# A minibinder on the helical surface of a DUF86 protein

The surface covered by this 63-residue minibinder is mostly helical, with hydrophobic side chains lying among acidic and basic ones. It belongs to a DUF86 domain-containing protein from Alphaproteobacteria.

Target sequence: MPSSNPKQRYKDIIKSISDIYDDLSDMKFEDLLKDGKTFRSVVYSLQTISEAAVKLGYHAEEHASNVDWRSIRGFGNISRHDYGEVSPVIIWETVHNDLPILVTECQNIIEKLENSPNPDGSNPIKGKL

Starting binder sequence: NKEEARMILSKLYKAEEFVKKQEEKMEDGDIDDDELRLYFRVRRVVNSPEFKRAKAHAEAAVA

Computed backbone of the complex, before any changes:
Amino acid sequence: MPSSNPKQRYKDIIKSISDIYDDLSDMKFEDLLKDGKTFRSVVYSLQTISEAAVKLGYHAEEHASNVDWRSIRGFGNISRHDYGEVSPVIIWETVHNDLPILVTECQNIIEKLENSPNPDGSNPIKGKL
Amino acid sequence: NKEEARMILSKLYKAEEFVKKQEEKMEDGDIDDDELRLYFRVRRVVNSPEFKRAKAHAEAAVA
């Protein structure tokens, strides 16, 4: 069921990205490859982002069509058996190539929602729950 | 140390092997959309300056 407060879901994503940036700080790629604690913390934050994107449902595609939301929702699969040997590489790529546009687009969506008749992101015109 | 460097190299070599394996699947027409998306993500890192520097550093440390 889609979230009843899409704006809060976008805020949850932004917070989780901030946590990832704090965890990684000034780490180099090779530092991540040998730091299992940081790796697991970043994976957890990516899973949180994935869950928020799932709760958003199609609201996300409607409000930011330039974000690959299918890929974002897939963050929860990074530790799957098929990805296990390359998981740190995928995490590094995700953090540096996906998260910057995601945080920007979530900020843009929140700003637009705050300037609309339904600032929490619900759609009262359709009467949906 | 050498043990950390060997662990790093193992992960770097596995990423390179993954890219080569996926390229073979692409040539054979055996790759699906999800596999192709993952291939490009891993390839981007394998070709990056960060990956190349990490590999050179780890190789020097095990020499």
């Amino acid at each position: 069921m889609p979230s009843s407060n899409p704006k809060q879901r976008y805020k949850d994503i932004i917070k989780s990205i901030s946590d990832i940036y704090d965890d990684l700080s000034d780490m180099k790629f090779e530092d991540l490859l040998k730091d299992g604690k940081t790796f697991r913390s970043v994976v957890y934050s990516l899973q949180t982002i994935s869950e928020a994107a799932v709760k958003l449902g199609y609201h996300a595609e409607e409000h930011a069509s330039n974000v690959d939301w299918r890929s974002i929702r897939g963050f929860g699969n990074i530790s799957r058996h098929d990805y296990g040997e390359v998981s740190p590489v995928i995490i590094w790529e995700t953090v540096h190539n996906d998260l910057p546009i995601l945080v920007t687009e979530c900020q843009n969506i929140i700003e637009k929602l705050e300037n609309s008749p339904n600032p929490d992101g619900s759609n009262p015109i359709k009467g949906k729950l | 140390n050498k043990e950390e460097a060997r662990m790093i190299l193992s992960k770097l070599y596995k990423a390179e092997e993954f890219v080569k394996k996926q390229e073979e699947k692409m040539e054979d027409g055996d790759i699906d959309d999800d596999e192709l998306r993952l291939y490009f993500r891993v390839r981007r890192v394998v070709n990056s300056p960060e990956f190349k520097r990490a590999k050179a550093h780890a190789e020097a440390a095990v020499a």

Every complex described here was modeled, and every binding outcome is a prediction drawn from those models, not a measurement. Each candidate introduced substitutions into the best binder so far, called the working design, and was compared with it.

## Helices 1 and 2 across the site

The first candidate, p.Phe18Ile + p.Arg41Lys, was favored by the calculation and became the working design. On binder helix 1, Ile18 rested against target Val86, as phenylalanine had. On helix 2, Lys41 retained the positive charge, the salt bridges to target Glu93 and Asp98, and the hydrogen bond to Thr94. These similar contacts did not explain the gain, and neither substitution could be credited alone.

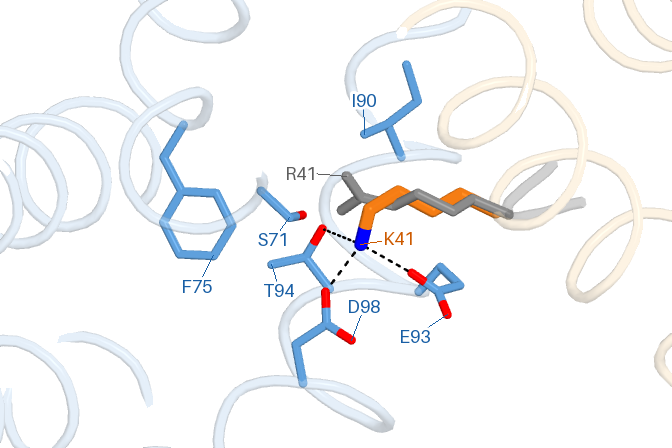
Binder p.Arg41Lys is shown near target Glu93, Thr94 and Asp98, with the old side chain gray, the new one orange and target residues blue. Only one of the repeated predictions is pictured each time, with dashes for its possible hydrogen bonds; the discussion ignores those that don't recur across predictions.

## Helix 1 beside target Leu33 and Lys34

With p.Met7Tyr, the design was far less likely to bind, by the model. Met7 had lain against target Lys34, whereas tyrosine only grazed Leu33 and Lys34. Binder Lys11 also lost its hydrogen bond to the target's Leu33 backbone and its contact with Glu85. A rigid ring may have fitted poorly where flexible methionine could adapt.

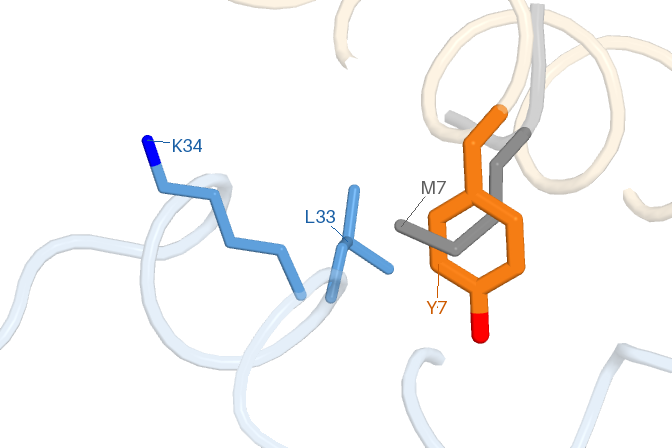
Binder p.Met7Tyr is shown beside target Leu33 and Lys34.

The calculation disfavored p.Met7Phe too, though less severely. Phenylalanine likewise skimmed target Leu33 and Lys34, and binder Lys11 suffered the same losses. Tyrosine's hydroxyl was therefore probably not the whole problem, and Met7 stayed.

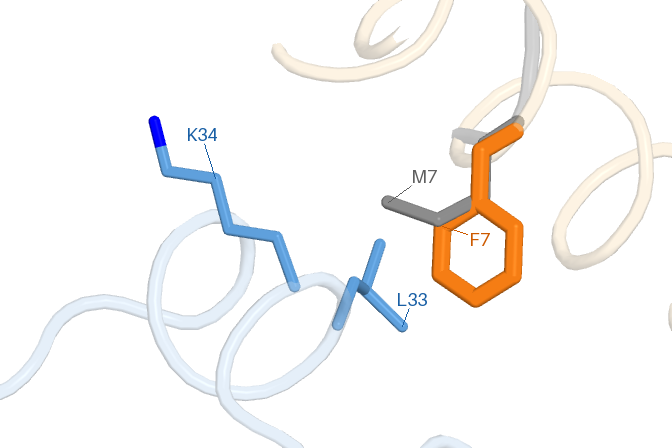
Binder p.Met7Phe appears with target Leu33 and Lys34.

Next came p.Leu12Tyr, which the calculation strongly disfavored. Leucine had nestled against target Phe29 and Leu33, a good hydrophobic match. The model could not place this candidate reliably, so crowding by the larger ring remained only a possible explanation.

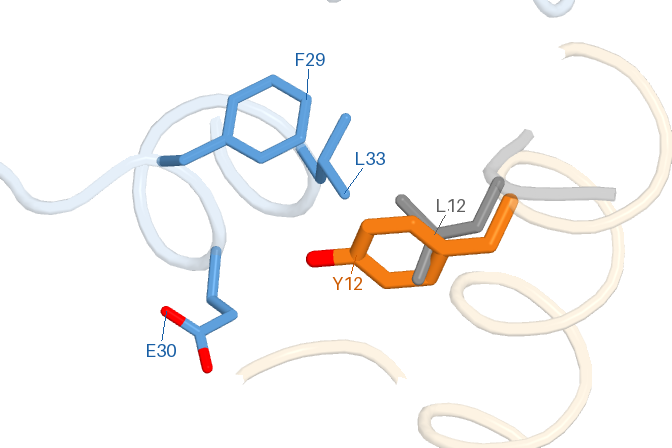
Binder p.Leu12Tyr is drawn with target Phe29, Glu30 and Leu33.

## Charged side chains around the interface

On helix 2, p.Asp34Gln left the modeled likelihood of binding about the same and was not kept. Aspartate's salt bridge to target Arg70 gave way to a glancing contact with Asn77. That bridge apparently contributed little, as often happens when water competes for the charges.

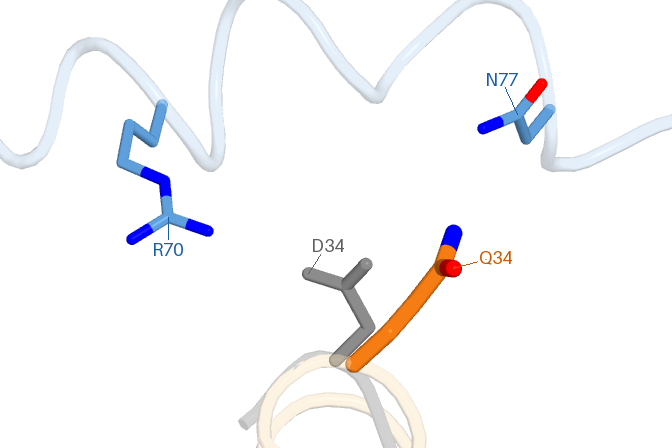
Binder p.Asp34Gln is shown near target Arg70 and Asn77.

The helix 1 pair p.Lys11Arg + p.Lys14Ile made binding less likely, by the model. Arg11 preserved the hydrogen bond to the target's Leu33 backbone and added a salt bridge to Glu85. Ile14 still touched target Glu85 but lacked lysine's contact with Val86. An extra salt bridge thus did not guarantee improvement, although the cost could not be assigned to either substitution.

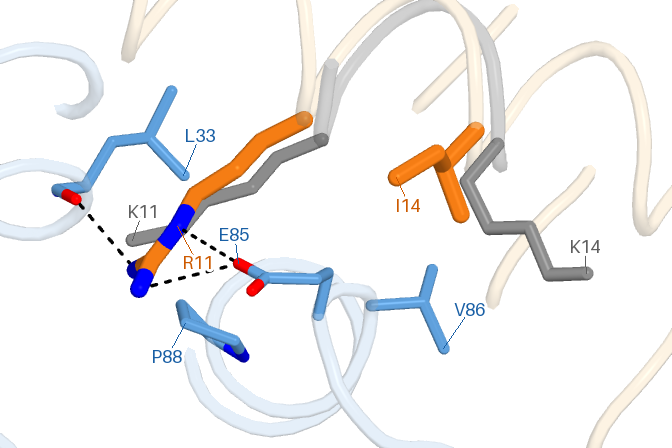
Binder p.Lys11Arg + p.Lys14Ile appears with target Leu33, Glu85, Val86 and Pro88.

On helix 3, p.Glu50Arg was heavily disfavored by the calculation. Glutamate had leaned on target Phe29 and hydrogen-bonded to Trp92. Arginine touched both, but its side chain cannot accept a hydrogen bond from tryptophan. Binder Lys41 also lost its salt bridge to target Glu93, and either loss may have mattered.

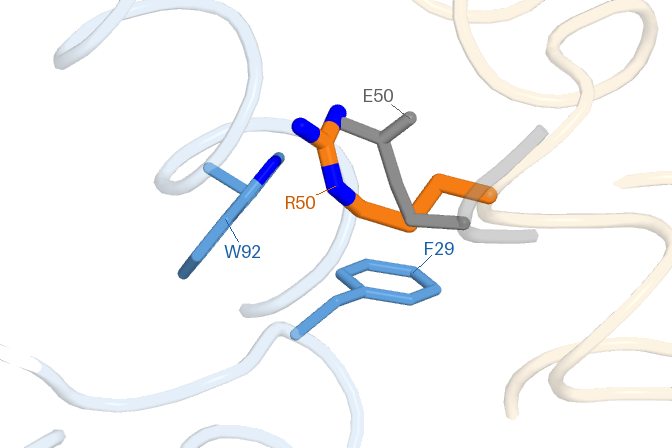
Binder p.Glu50Arg is shown beside target Phe29 and Trp92.

## Hydrophobic contacts with target Ile90 and Leu33

The model judged p.Val42Lys, on helix 2, less likely to bind. Valine had sat against target Ile90, and lysine reached Val89 as well, while binder Leu38 lost touch with target Tyr83. Placing a charge among these nonpolar side chains was plausibly costly.

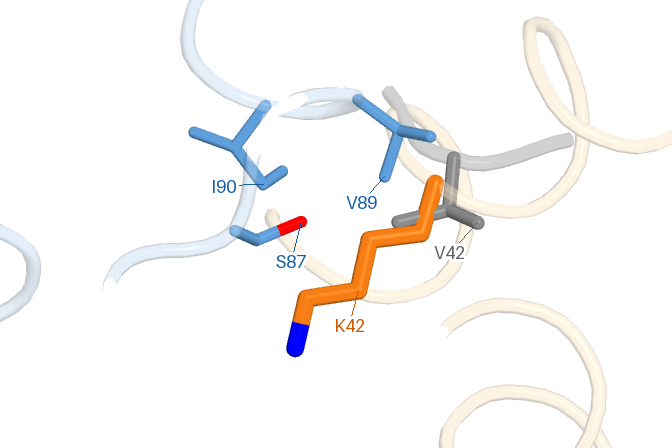
Binder p.Val42Lys is drawn with target Ser87, Val89 and Ile90.

The calculation was indifferent to p.Ile8Val on helix 1. Valine maintained isoleucine's contact with target Leu33 and also met Lys34. A slightly smaller hydrophobic side chain seemed sufficient, but the working design retained Ile8.

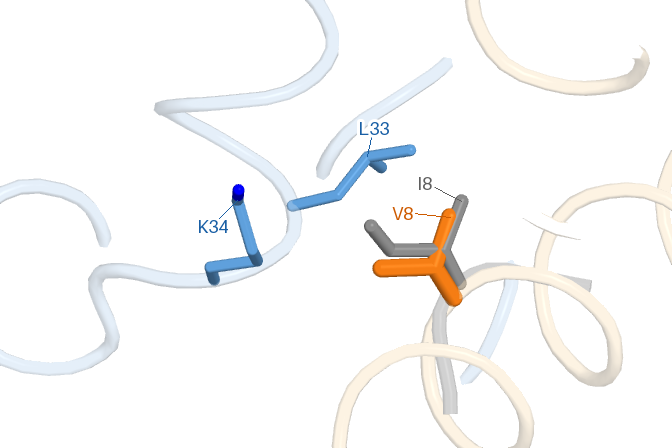
Binder p.Ile8Val appears beside target Leu33 and Lys34.

Back on helix 2, p.Leu38Arg was neither favored nor disfavored and was not adopted. Arginine lay against target Tyr83 and Ile90, just as leucine had. Its hydrocarbon stem may have supplied the packing while its charged tip stayed in water.

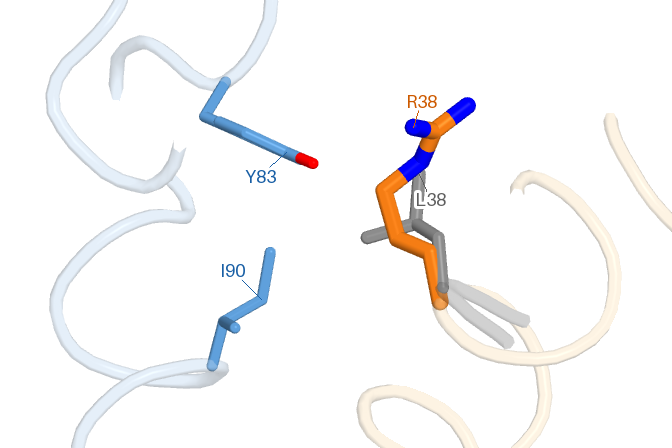
Binder p.Leu38Arg is shown with target Tyr83 and Ile90.

## Along the target from Glu85 to Asn97

The candidate p.Arg44Tyr was more likely to bind, by the model, and became the working design. On helix 2, arginine had formed a salt bridge with target Glu93. Tyrosine gave that up and settled against Glu93 and Asn97. Either the new packing or the removal of arginine could have helped.

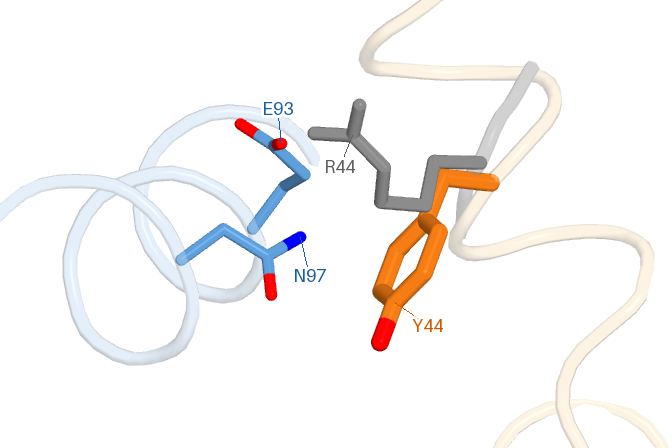
Binder p.Arg44Tyr is drawn beside target Glu93 and Asn97.

On helix 1, p.Ala15Tyr was sharply disfavored by the calculation. Alanine had touched target Val89; tyrosine additionally reached Leu33 and Val86 and hydrogen-bonded to the Glu85 backbone. However, binder Ile8 and Leu12 both lost contact with target Leu33. The bulky ring seemed to make its contacts at its neighbors' expense.

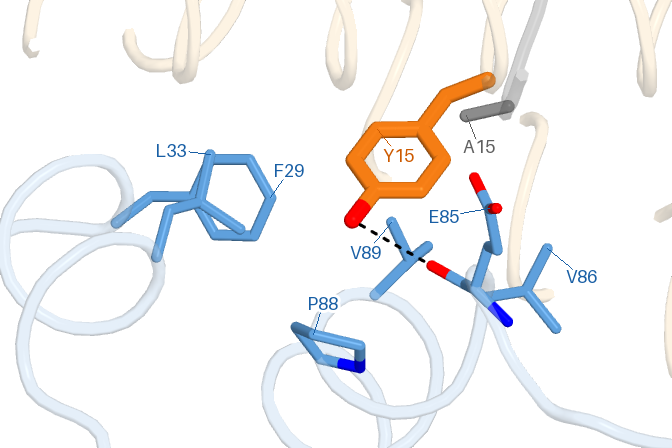
Binder p.Ala15Tyr appears among target Leu33, Glu85, Val86 and Val89.

With p.Tyr44Ser, predicted binding was essentially unchanged, and Tyr44 stayed. Serine scarcely reached target Glu93 and Asn97, where the ring had rested. This suggested that the earlier gain owed more to removing arginine, perhaps because its charge was close to binder Lys41, than to aromatic packing.

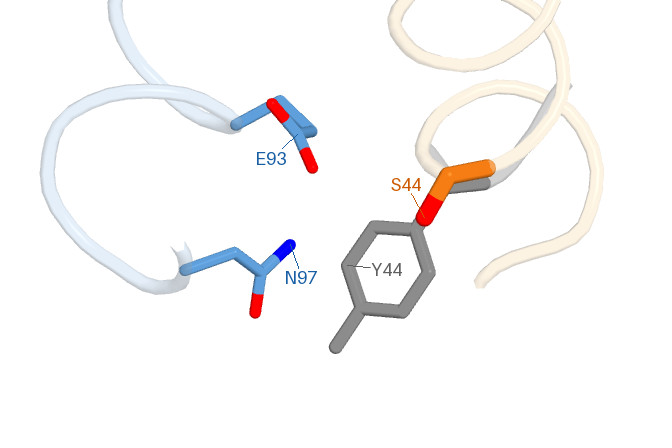
Binder p.Tyr44Ser is shown near target Glu93 and Asn97.

## The length of helix 1, with helix 3

The combination p.Ile8Lys + p.Phe51Val was much less likely to bind, by the model. Ile8 had covered target Leu33, and Phe51 on helix 3 had met target Phe29. No dependable arrangement emerged for the new complex. Adding charge at one hydrophobic contact, shrinking the other, or both could have been responsible.

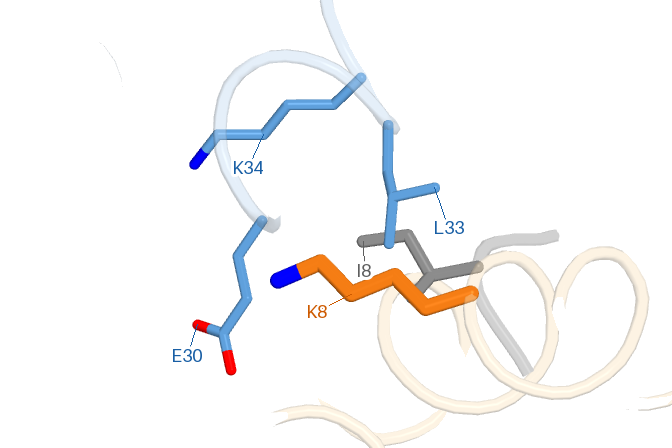
Binder p.Ile8Lys is drawn with target Glu30, Leu33 and Lys34.

The reversion p.Ile18Phe was favored by the calculation and carried forward. Isoleucine had contacted target Val86, whereas phenylalanine spanned Val86 and Tyr83. Binder Leu38 also gained contact with target Ile78, and binder Val42 with target Ile90. The ring probably filled this hydrophobic patch better. This hinted that p.Arg41Lys had driven the first candidate's gain, although it was never tested alone.

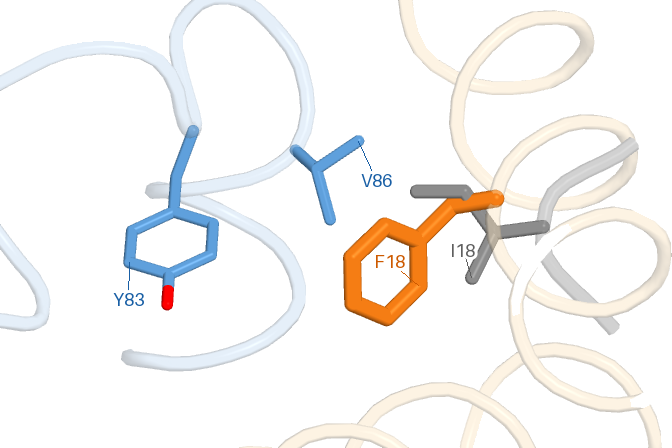
Binder p.Ile18Phe appears beside target Tyr83 and Val86.

The substitution p.Met26Glu made no appreciable difference to the calculation and was not retained. Neither side chain at this helix 1 position made lasting contact with the target, consistent with the neutral outcome.

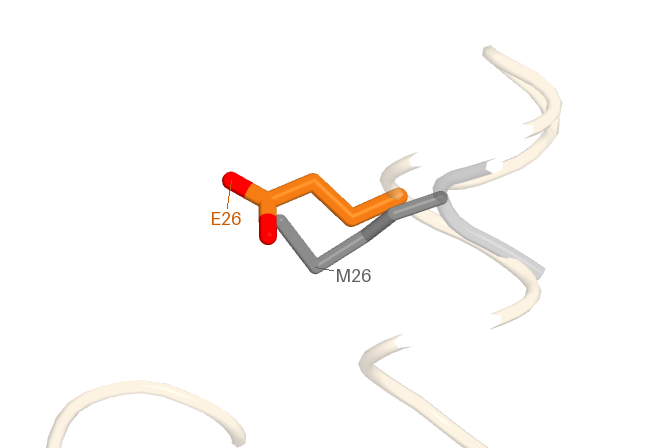
Binder p.Met26Glu is shown with no target residue close enough to draw.

## The whole interface

The best design was the one produced by the reversion at position 18, and it differed from the start by p.Arg41Lys + p.Arg44Tyr. By the model, it was far more likely to bind than the starting design, and its interface was predicted with confidence.

Final binder sequence: NKEEARMILSKLYKAEEFVKKQEEKMEDGDIDDDELRLYFKVRYVVNSPEFKRAKAHAEAAVA

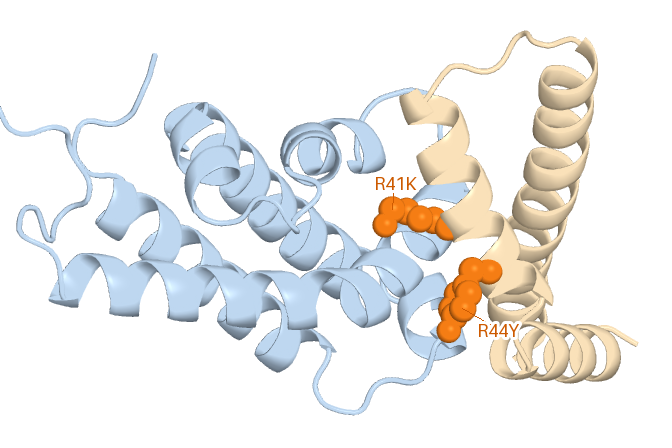
The final complex is shown with the target pale blue, the binder pale orange and the side chains from p.Arg41Lys + p.Arg44Tyr as orange spheres.

The predictions favor a binder that meets target Phe29, Leu33 and Lys34 with well-fitted nonpolar side chains: flexible methionine at 7, isoleucine or valine at 8, and leucine at 12. Binder Val45 and Phe51 also cover target Phe29, though neither was varied alone. Toward target Tyr83, Val86, Val89 and Ile90, the preference is for small alanine at 15, aromatic phenylalanine at 18 and nonpolar valine at 42.

Among polar contacts, the favored designs place Lys41 by target Glu93 and Asp98, Glu50 as a hydrogen-bond acceptor for target Trp92, and Lys11 against the target's Leu33 backbone. Binder position 44 appears to prefer an uncharged residue, large or small, while positions 26, 34 and 38 tolerated the substitutions tried. The predictions argue against aromatic rings at 7, 12 and 15 and positive charge at 42, 44 and 50, even where the new side chain touches more of the target.